Nanobody substitutions against the YtzH-like protein of Virgibacillus

A methionine near the end of a helix marks this site on the YtzH-like protein from Virgibacillus. Beyond it run a short loop and a helical stretch bearing leucines and glutamates. The binder is a nanobody of 114 residues. All structures and binding effects here are computed, and none is measured.

Target sequence, possibly one domain of the protein: MLTVNDQLTVLHDILTEQSEECCGDINEYKQIKRIIQTLMANESITDEELLSLLPEIYNYGIQGEQAQNLEEHVTTNKGNIETWTSHIIQSNLE

Starting nanobody: DVQLQESGGGLVQAGGSLRLSCAASGSISRFGIMGWWRQAPGKEREFVARIFPNGIIALADSVKGRFTISIDSAENTLALQMNRLKPEDTAVYYCFAYSGNSYWGQGTQVTVSS

A model of the two together, with the target as the first chain:
């Protein structure tokens, strides 16, 4: 089982790759959704700001699965992705 | 501006059940997280349960299988159903909501006698 830090690292890497290298694919959005659901259910996470971002990232994953233009979905969300990845990096989950 | 009020606490024998309710003064649909924390005498406040708008929940290991958290949108309430109560569940239970700010209720006492 992956730790919370491992899950956040994977999430960060997926989002960063999408933003820097274009473009998501449906499997990446499914993976984002699975990671977010696992983090939401993990009782050890108590950081309110991190927790508050999870619904936003989840919706990004849902919308990505349904997006007609994958490049546009990423570019439209670039500012959000930067916010999410910055918080993940700054998070200290000890 | 947002006020949370707990109800449903009390004294119960071990093995019994209680249902806590938390009424919110504004629509609870706007909160990104709602949940319950508890504090026993001499201990730090600890997480019990939370629920997200998509229905995903987290429960502390100590209460999994015994407690259930839910939202009743029609009554604008958050609920905690507590079954198979143990003396170690004795605590003040606090309703919690987050939407940019943290909001806490005043707490309701739950006492489980052996």
């Amino acid at each position: 089982m992956l730790t919370v830090n491992d899950q956040l690292t994977v999430l960060h890497d997926i989002l960063t790759e999408q933003s820097e290298e274009c473009c998501g694919d449906i499997n990446e959005y499914k993976q984002i959704k699975r990671i977010i659901q696992t983090l939401m259910a993990n009782e050890s996470i108590t950081d309110e700001e991190l927790l508050s971002l999870l619904p936003e990232i989840y919706n990004y994953g849902i919308q990505g699965e349904q997006a007609q233009n994958l490049e546009e979905h990423v570019t439209t969300n670039k500012g959000n992705i930067e916010t999410w990845t910055s918080h993940i990096i700054q998070s200290n989950l000890e | 501006d947002v006020q949370l009020q707990e109800s449903g606490g009390g004294l119960v024998q071990a093995g019994g059940s209680l249902r806590l309710s938390c009424a919110a003064s504004g629509s609870i649909s706007r909160f990104g997280i709602m949940g319950w924390w508890r504090q026993a005498p001499g201990k730090e406040r600890e997480f019990v349960a939370r629920i997200f708008p998509n229905g995903i929940i987290a429960l502390a290991d100590s209460v999994k299988g015994r407690f259930t958290i839910s939202i009743d949108s029609a009554e604008n309430t958050l609920a905690l159903q507590m079954n198979r109560l143990k003396p170690e569940d004795t605590a003040v239970y606090y309703c919690f909501a987050y939407s940019g700010n943290s909001y806490w209720g005043q707490g309701t006492q739950v006492t489980v006698s052996s």

Numbering is sequential along each chain and follows no antibody scheme. At the start, binder R50 hydrogen-bonds to the backbone of target M40, N42 and I45, while binder F52, N54 and I56 surround M40. CDR3 meets target E48 and S52, and framework K64 forms a salt bridge with target E43. Each candidate is built on and compared with the reference, the best design so far.

1. The I33F+I57T candidate is predicted to bind more strongly than the starting design. In CDR1, binder I33 touches only target L51, whereas the larger phenylalanine also reaches E48, plausibly filling spare room. Binder position 57 grazes target M40 and A41 with either side chain, and binder N54 gains contact with target Y58. Neither substitution is tested alone, and both enter the reference.

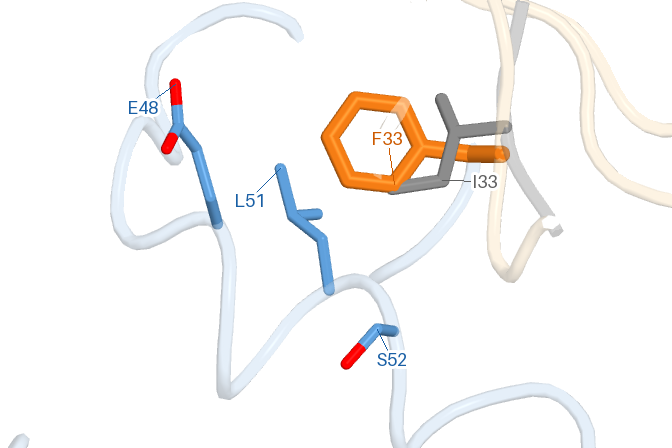
I33F beside target E48, L51 and S52, with the old side chain gray, the new one orange and target residues blue. The close-ups each come from a single predicted structure, whose polar contacts are dashed; the discussion ignores those that don't recur across predictions.

2. Consider N54A+Y98F. Relative to the reference, predicted affinity is lowered. Binder N54 rests on target M40 and Y58, but alanine leaves M40 and hardly reaches Y58. Binder F98 keeps the tyrosine's contacts with target E48, E49 and S52. The shortened side chain at 54 is the likelier cause, though the missing hydroxyl at 98 may matter too.

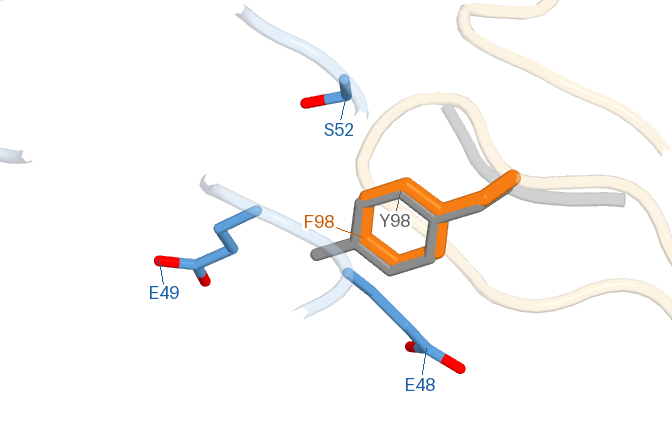
Y98F with target E48, E49 and S52.

3. With R50Y+S102A, modelled association deteriorates sharply. No reliable pose emerges. Tyrosine cannot reproduce the arginine's spread of hydrogen bonds to the target backbone, and alanine lacks the hydroxyl that binder S102 offers target E48. Either loss could contribute.

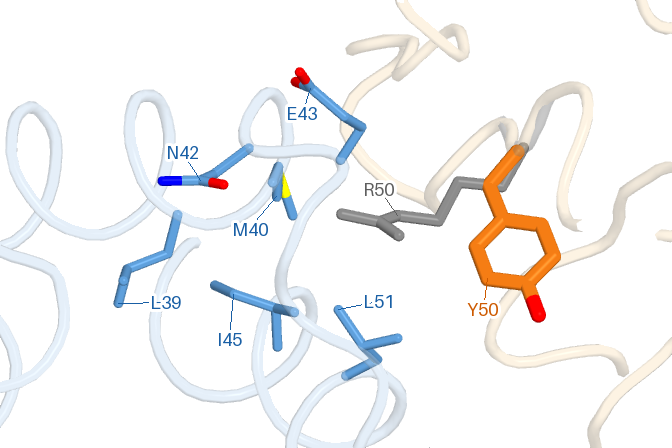
R50Y laid onto the earlier pose, with target M40, N42, I45 and L51.

4. The F33L+A58V candidate is expected to bind far less strongly than the reference. Its placement on the target is uncertain. Leucine may cover target E48 and L51 less well than the ring does, while valine adds bulk where binder A58 meets target A41 and E43.

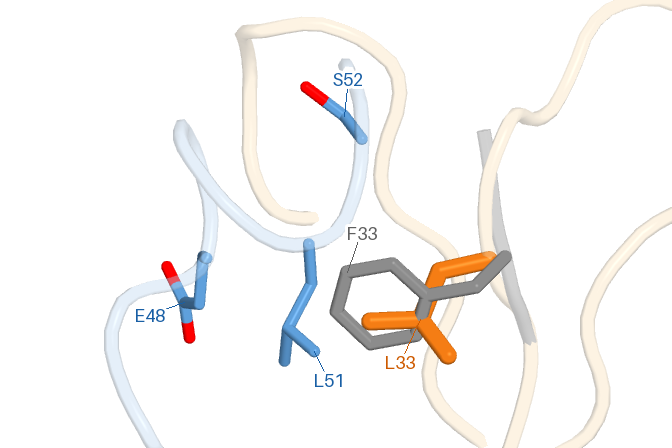
F33L laid onto the earlier pose, with target E48, L51 and S52.

5. For R50W+S102D, computed affinity is greatly lowered. Again the model cannot place the binder confidently. Tryptophan is a rigid, uncharged substitute for the arginine that grips the target loop, and aspartate would bring a negative charge up to target E48.

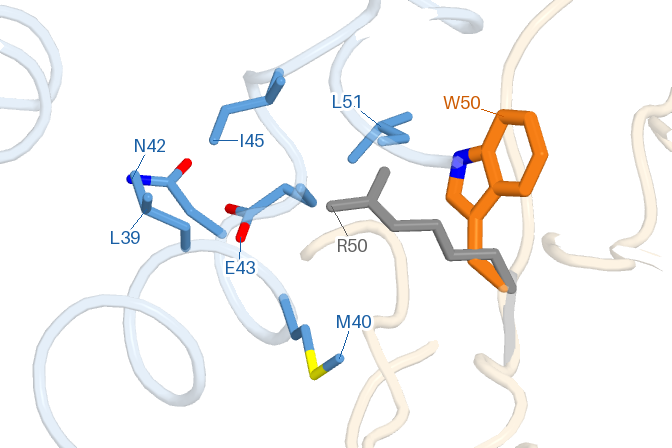
R50W laid onto the earlier pose, with target M40, N42, I45 and L51.

6. With A58V+F96Y, predicted association deteriorates. Binder V58 still meets target A41 and E43, but Y96 largely loses the phenylalanine's contact with target E48. Binder R50 also loses its hydrogen bond to target M40, binder F52 leaves target L54, and binder I56 leaves target A41. Valine may wedge CDR2 away from the surface, although the two substitutions cannot be separated.

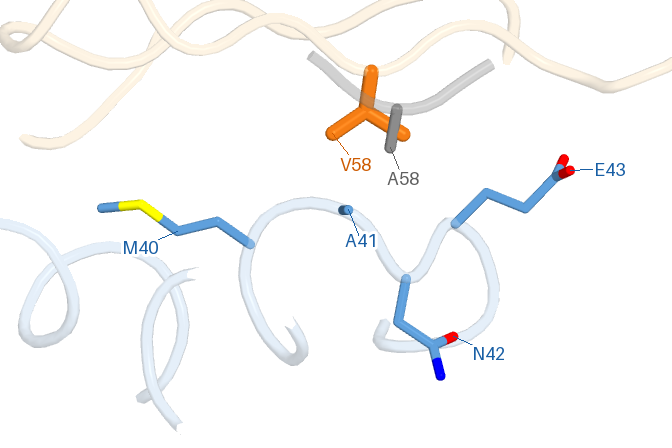
A58V with target M40, A41, N42 and E43.

7. The G32F+N54I candidate is predicted to bind more strongly than the reference. Binder G32 only skims target S52 and P55, while phenylalanine settles against S52. Binder I54 keeps the asparagine's partners, target M40 and Y58, and its nonpolar side chain probably suits them better. Binder Y98 loses contact with target E49. Both substitutions are carried forward.

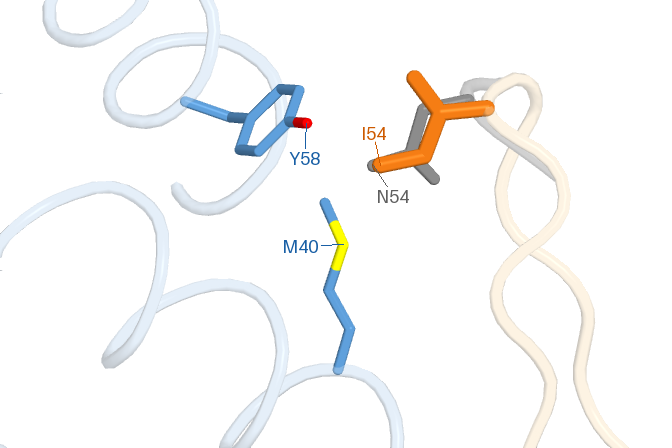
N54I with target M40 and Y58.

8. Consider F32G+F33L. Predicted affinity is much lowered. Glycine gives up target S52 and only brushes P55, and leucine holds target L51 but not E48. Binder Y98 also leaves E48, and a new contact between binder F47 and target T46 does not appear to compensate. An earlier reference carries G32, which casts more suspicion on the leucine.

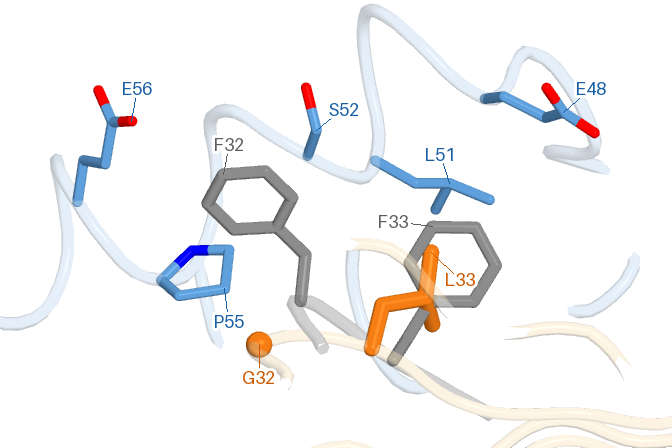
F32G+F33L with target E48, L51, S52 and P55.

9. With F33Y+I54M, modelled association weakens. Binder M54 adds target P55 to the existing contacts with M40 and Y58. Binder Y33, however, keeps only target L51, and both it and binder F96 lose E48. The added hydroxyl may fit poorly here, though the methionine could share responsibility.

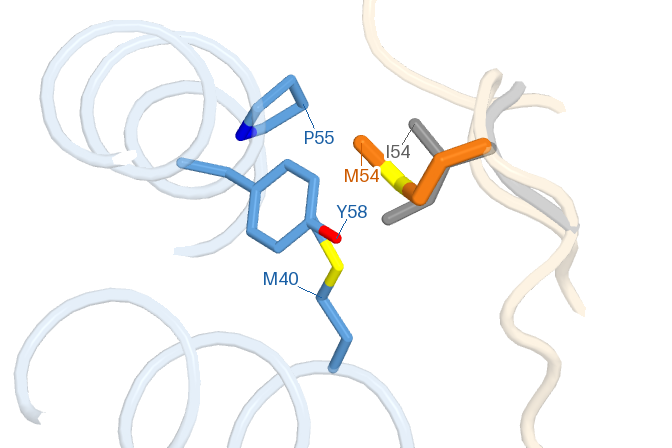
I54M with target M40, P55 and Y58.

10. The F32Y+F33K candidate is expected to bind much less strongly than the reference. There is no dependable pose to inspect. Lysine might seem a partner for target E48, but it also puts a charge against L51 in place of a nonpolar ring. The effect of tyrosine at binder position 32, beside target S52, is unresolved.

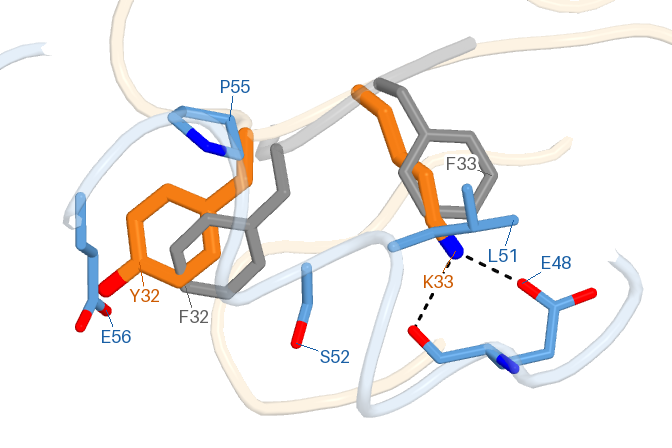
F32Y+F33K laid onto the earlier pose, with target E48, L51, S52 and P55.

11. For I56L+Y98P, computed affinity is greatly lowered. Leucine at binder position 56 retains target Q37 and M40 but loses A41. Proline gives up the tyrosine's contact with target E48 and scarcely reaches S52, and binder F33 also leaves E48. Besides removing an aromatic surface, proline restricts the backbone and may reshape CDR3.

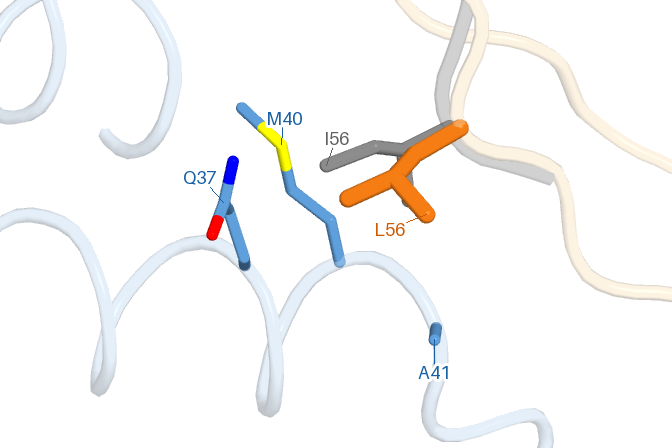
I56L with target Q37, M40 and A41.

12. With F96L+Y98W, predicted association deteriorates. Binder W98 adds target E49 to its contacts with E48 and S52. Yet binder L96 only grazes E48, and the hydrogen bond from binder S102 to that glutamate disappears. A wider reach at 98 does not seem to offset the looser fit around E48.

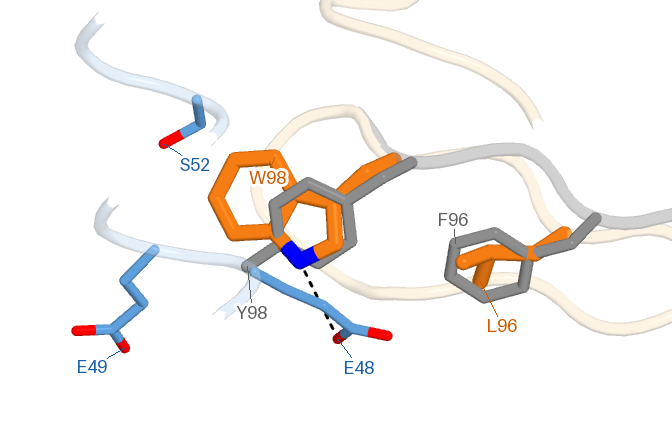
F96L+Y98W with target E48, E49 and S52.

13. The R50F+I56F candidate is predicted to bind far less strongly than the reference. The binder adopts a different pose. Its F50 lies on target M40 and P55, without the arginine's backbone hydrogen bonds, and its F56 moves from target Q37, M40 and A41 to E48 and L51. This suggests that R50 helps set the orientation, though it is never replaced alone.

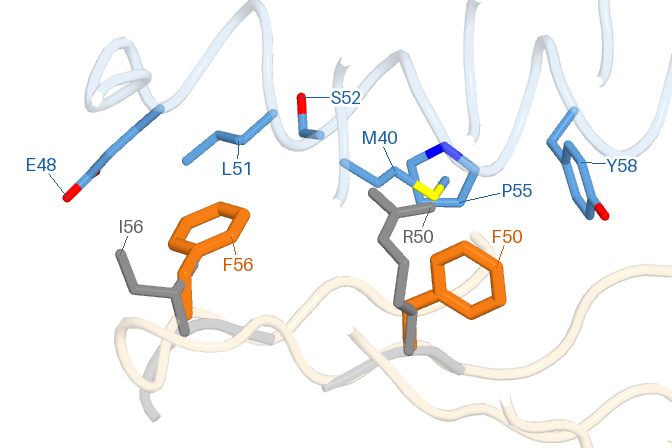
R50F+I56F with target M40, E48, L51 and P55, the old binder laid onto the new pose.

14. Consider F32S+I54L. Predicted affinity is neither clearly raised nor lowered, and the reference stays. Serine at binder position 32 still touches target S52, so that contact needs no ring. Binder L54 keeps target Y58 but loses M40. The substitutions may each be neutral, or they may cancel.

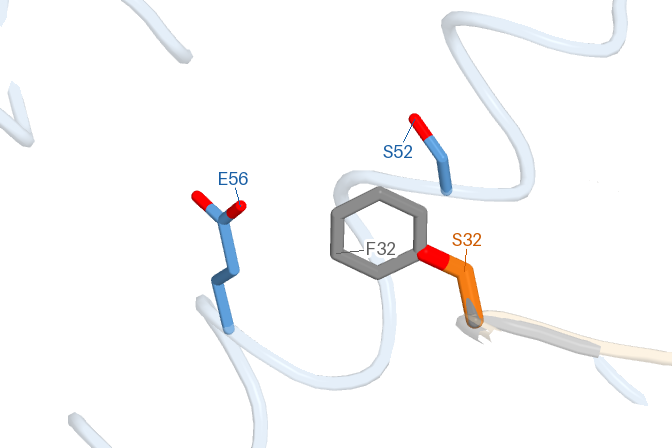
F32S with target S52 and E56.

15. With F33N+F52L, modelled association deteriorates severely. No credible pose is found. In the reference, binder F52 spans target M40, L51, L54 and P55, and binder F33 also covers L51. A small polar residue and a leucine probably leave this hydrophobic patch poorly filled.

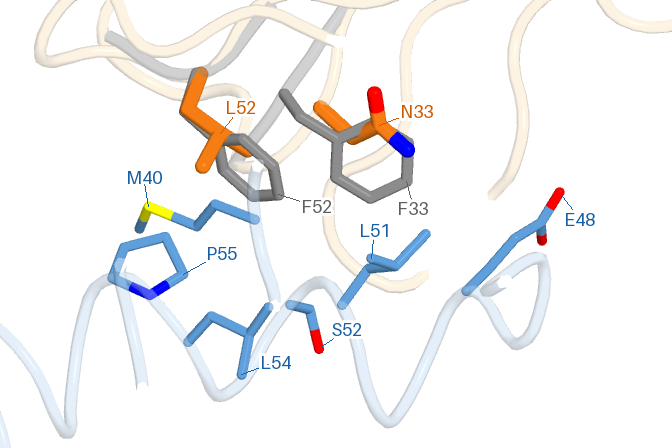
F33N+F52L laid onto the earlier pose, with target M40, E48, L51, L54 and P55.

16. The F33N+F96W candidate is expected to bind far less strongly than the reference. Its pose is likewise uncertain. Both original phenylalanines lie against target E48. Asparagine removes nonpolar surface there and at target L51, while tryptophan may be too bulky for its place.

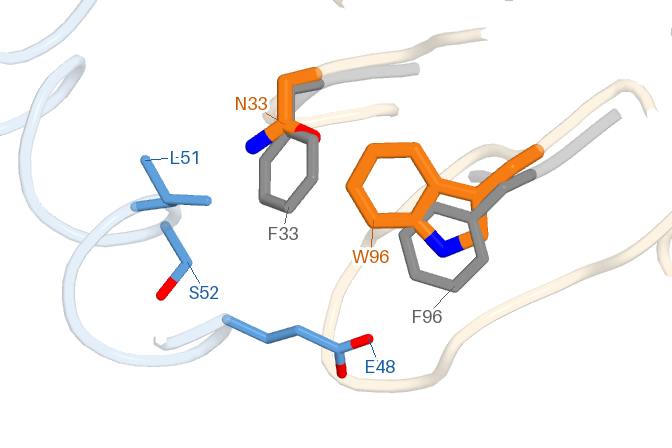
F33N+F96W with target E48, L51 and S52.

17. For I28V+F32S, predicted affinity is raised. Binder position 28 has no lasting target contact before or after, and serine at 32 touches target S52 as phenylalanine does. The contacts do not explain the gain. Both substitutions join the reference.

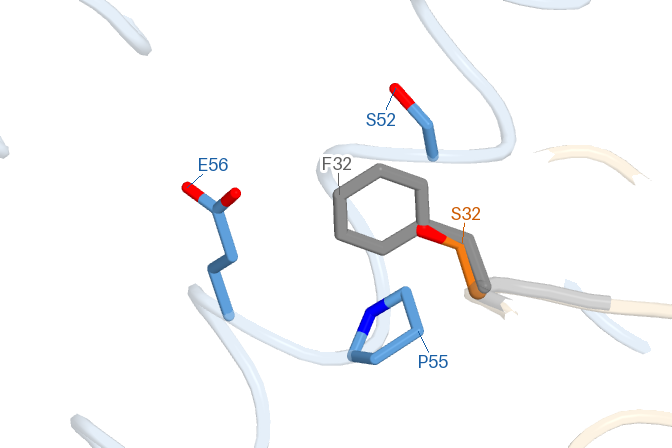
F32S with target S52, P55 and E56.

18. With S99R+N101R, modelled association seems to hold. Neither CDR3 position makes steady contact with the target before or after, so the arginines find no salt bridge despite the acidic site. Binder S102 loses its hydrogen bond to target E48 without an evident net cost. The reference is unchanged.

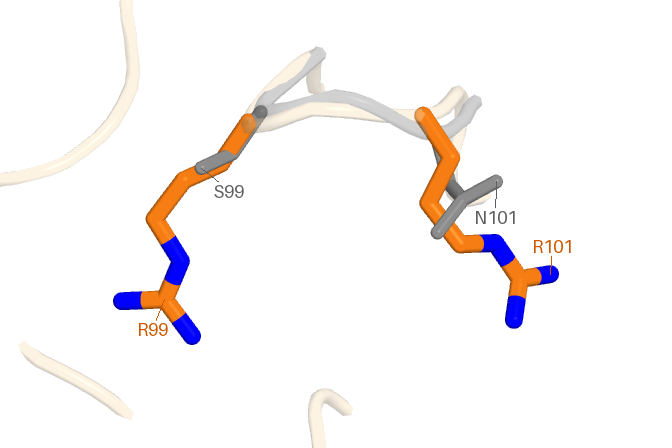
S99R+N101R, with no target residue close enough to be drawn.

The best design overall is candidate 17, which carries I28V+G32S+I33F+N54I+I57T relative to the start. It is predicted to bind far more strongly than the starting nanobody, with a confidently modelled interface.

Final nanobody: DVQLQESGGGLVQAGGSLRLSCAASGSVSRFSFMGWWRQAPGKEREFVARIFPIGITALADSVKGRFTISIDSAENTLALQMNRLKPEDTAVYYCFAYSGNSYWGQGTQVTVSS

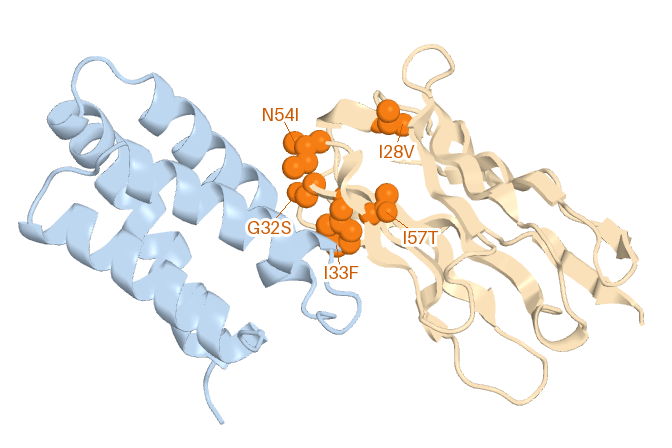
The final complex, with the target pale blue, the binder pale orange and side chains that differ from the start as orange spheres.

The predictions favor a binder that pairs hydrogen bonds to the target loop with close nonpolar packing on the helices. Because substitutions come in pairs, the preferences at single positions are inferences. Arginine at binder position 50 serves the backbone of target M40, N42 and I45. Phenylalanines at binder 33 and 52 cover target L51 and its neighbors. Isoleucines at binder 54 and 56 flank target M40, with a small alanine at binder 58 against target A41 and E43.

Target E48 is best accommodated by binder F33, F96 and Y98 together, while the hydrogen bond from binder S102 appears less essential. Binder K64 supplies a countercharge to target E43, and serine suffices at binder 32.

The predictions argue against aromatic replacements for binder R50, any of the tested departures from F33 or F96, proline at 98 and added bulk at 58. Positive charge at 99 and 101, away from the target surface, brings no predicted benefit.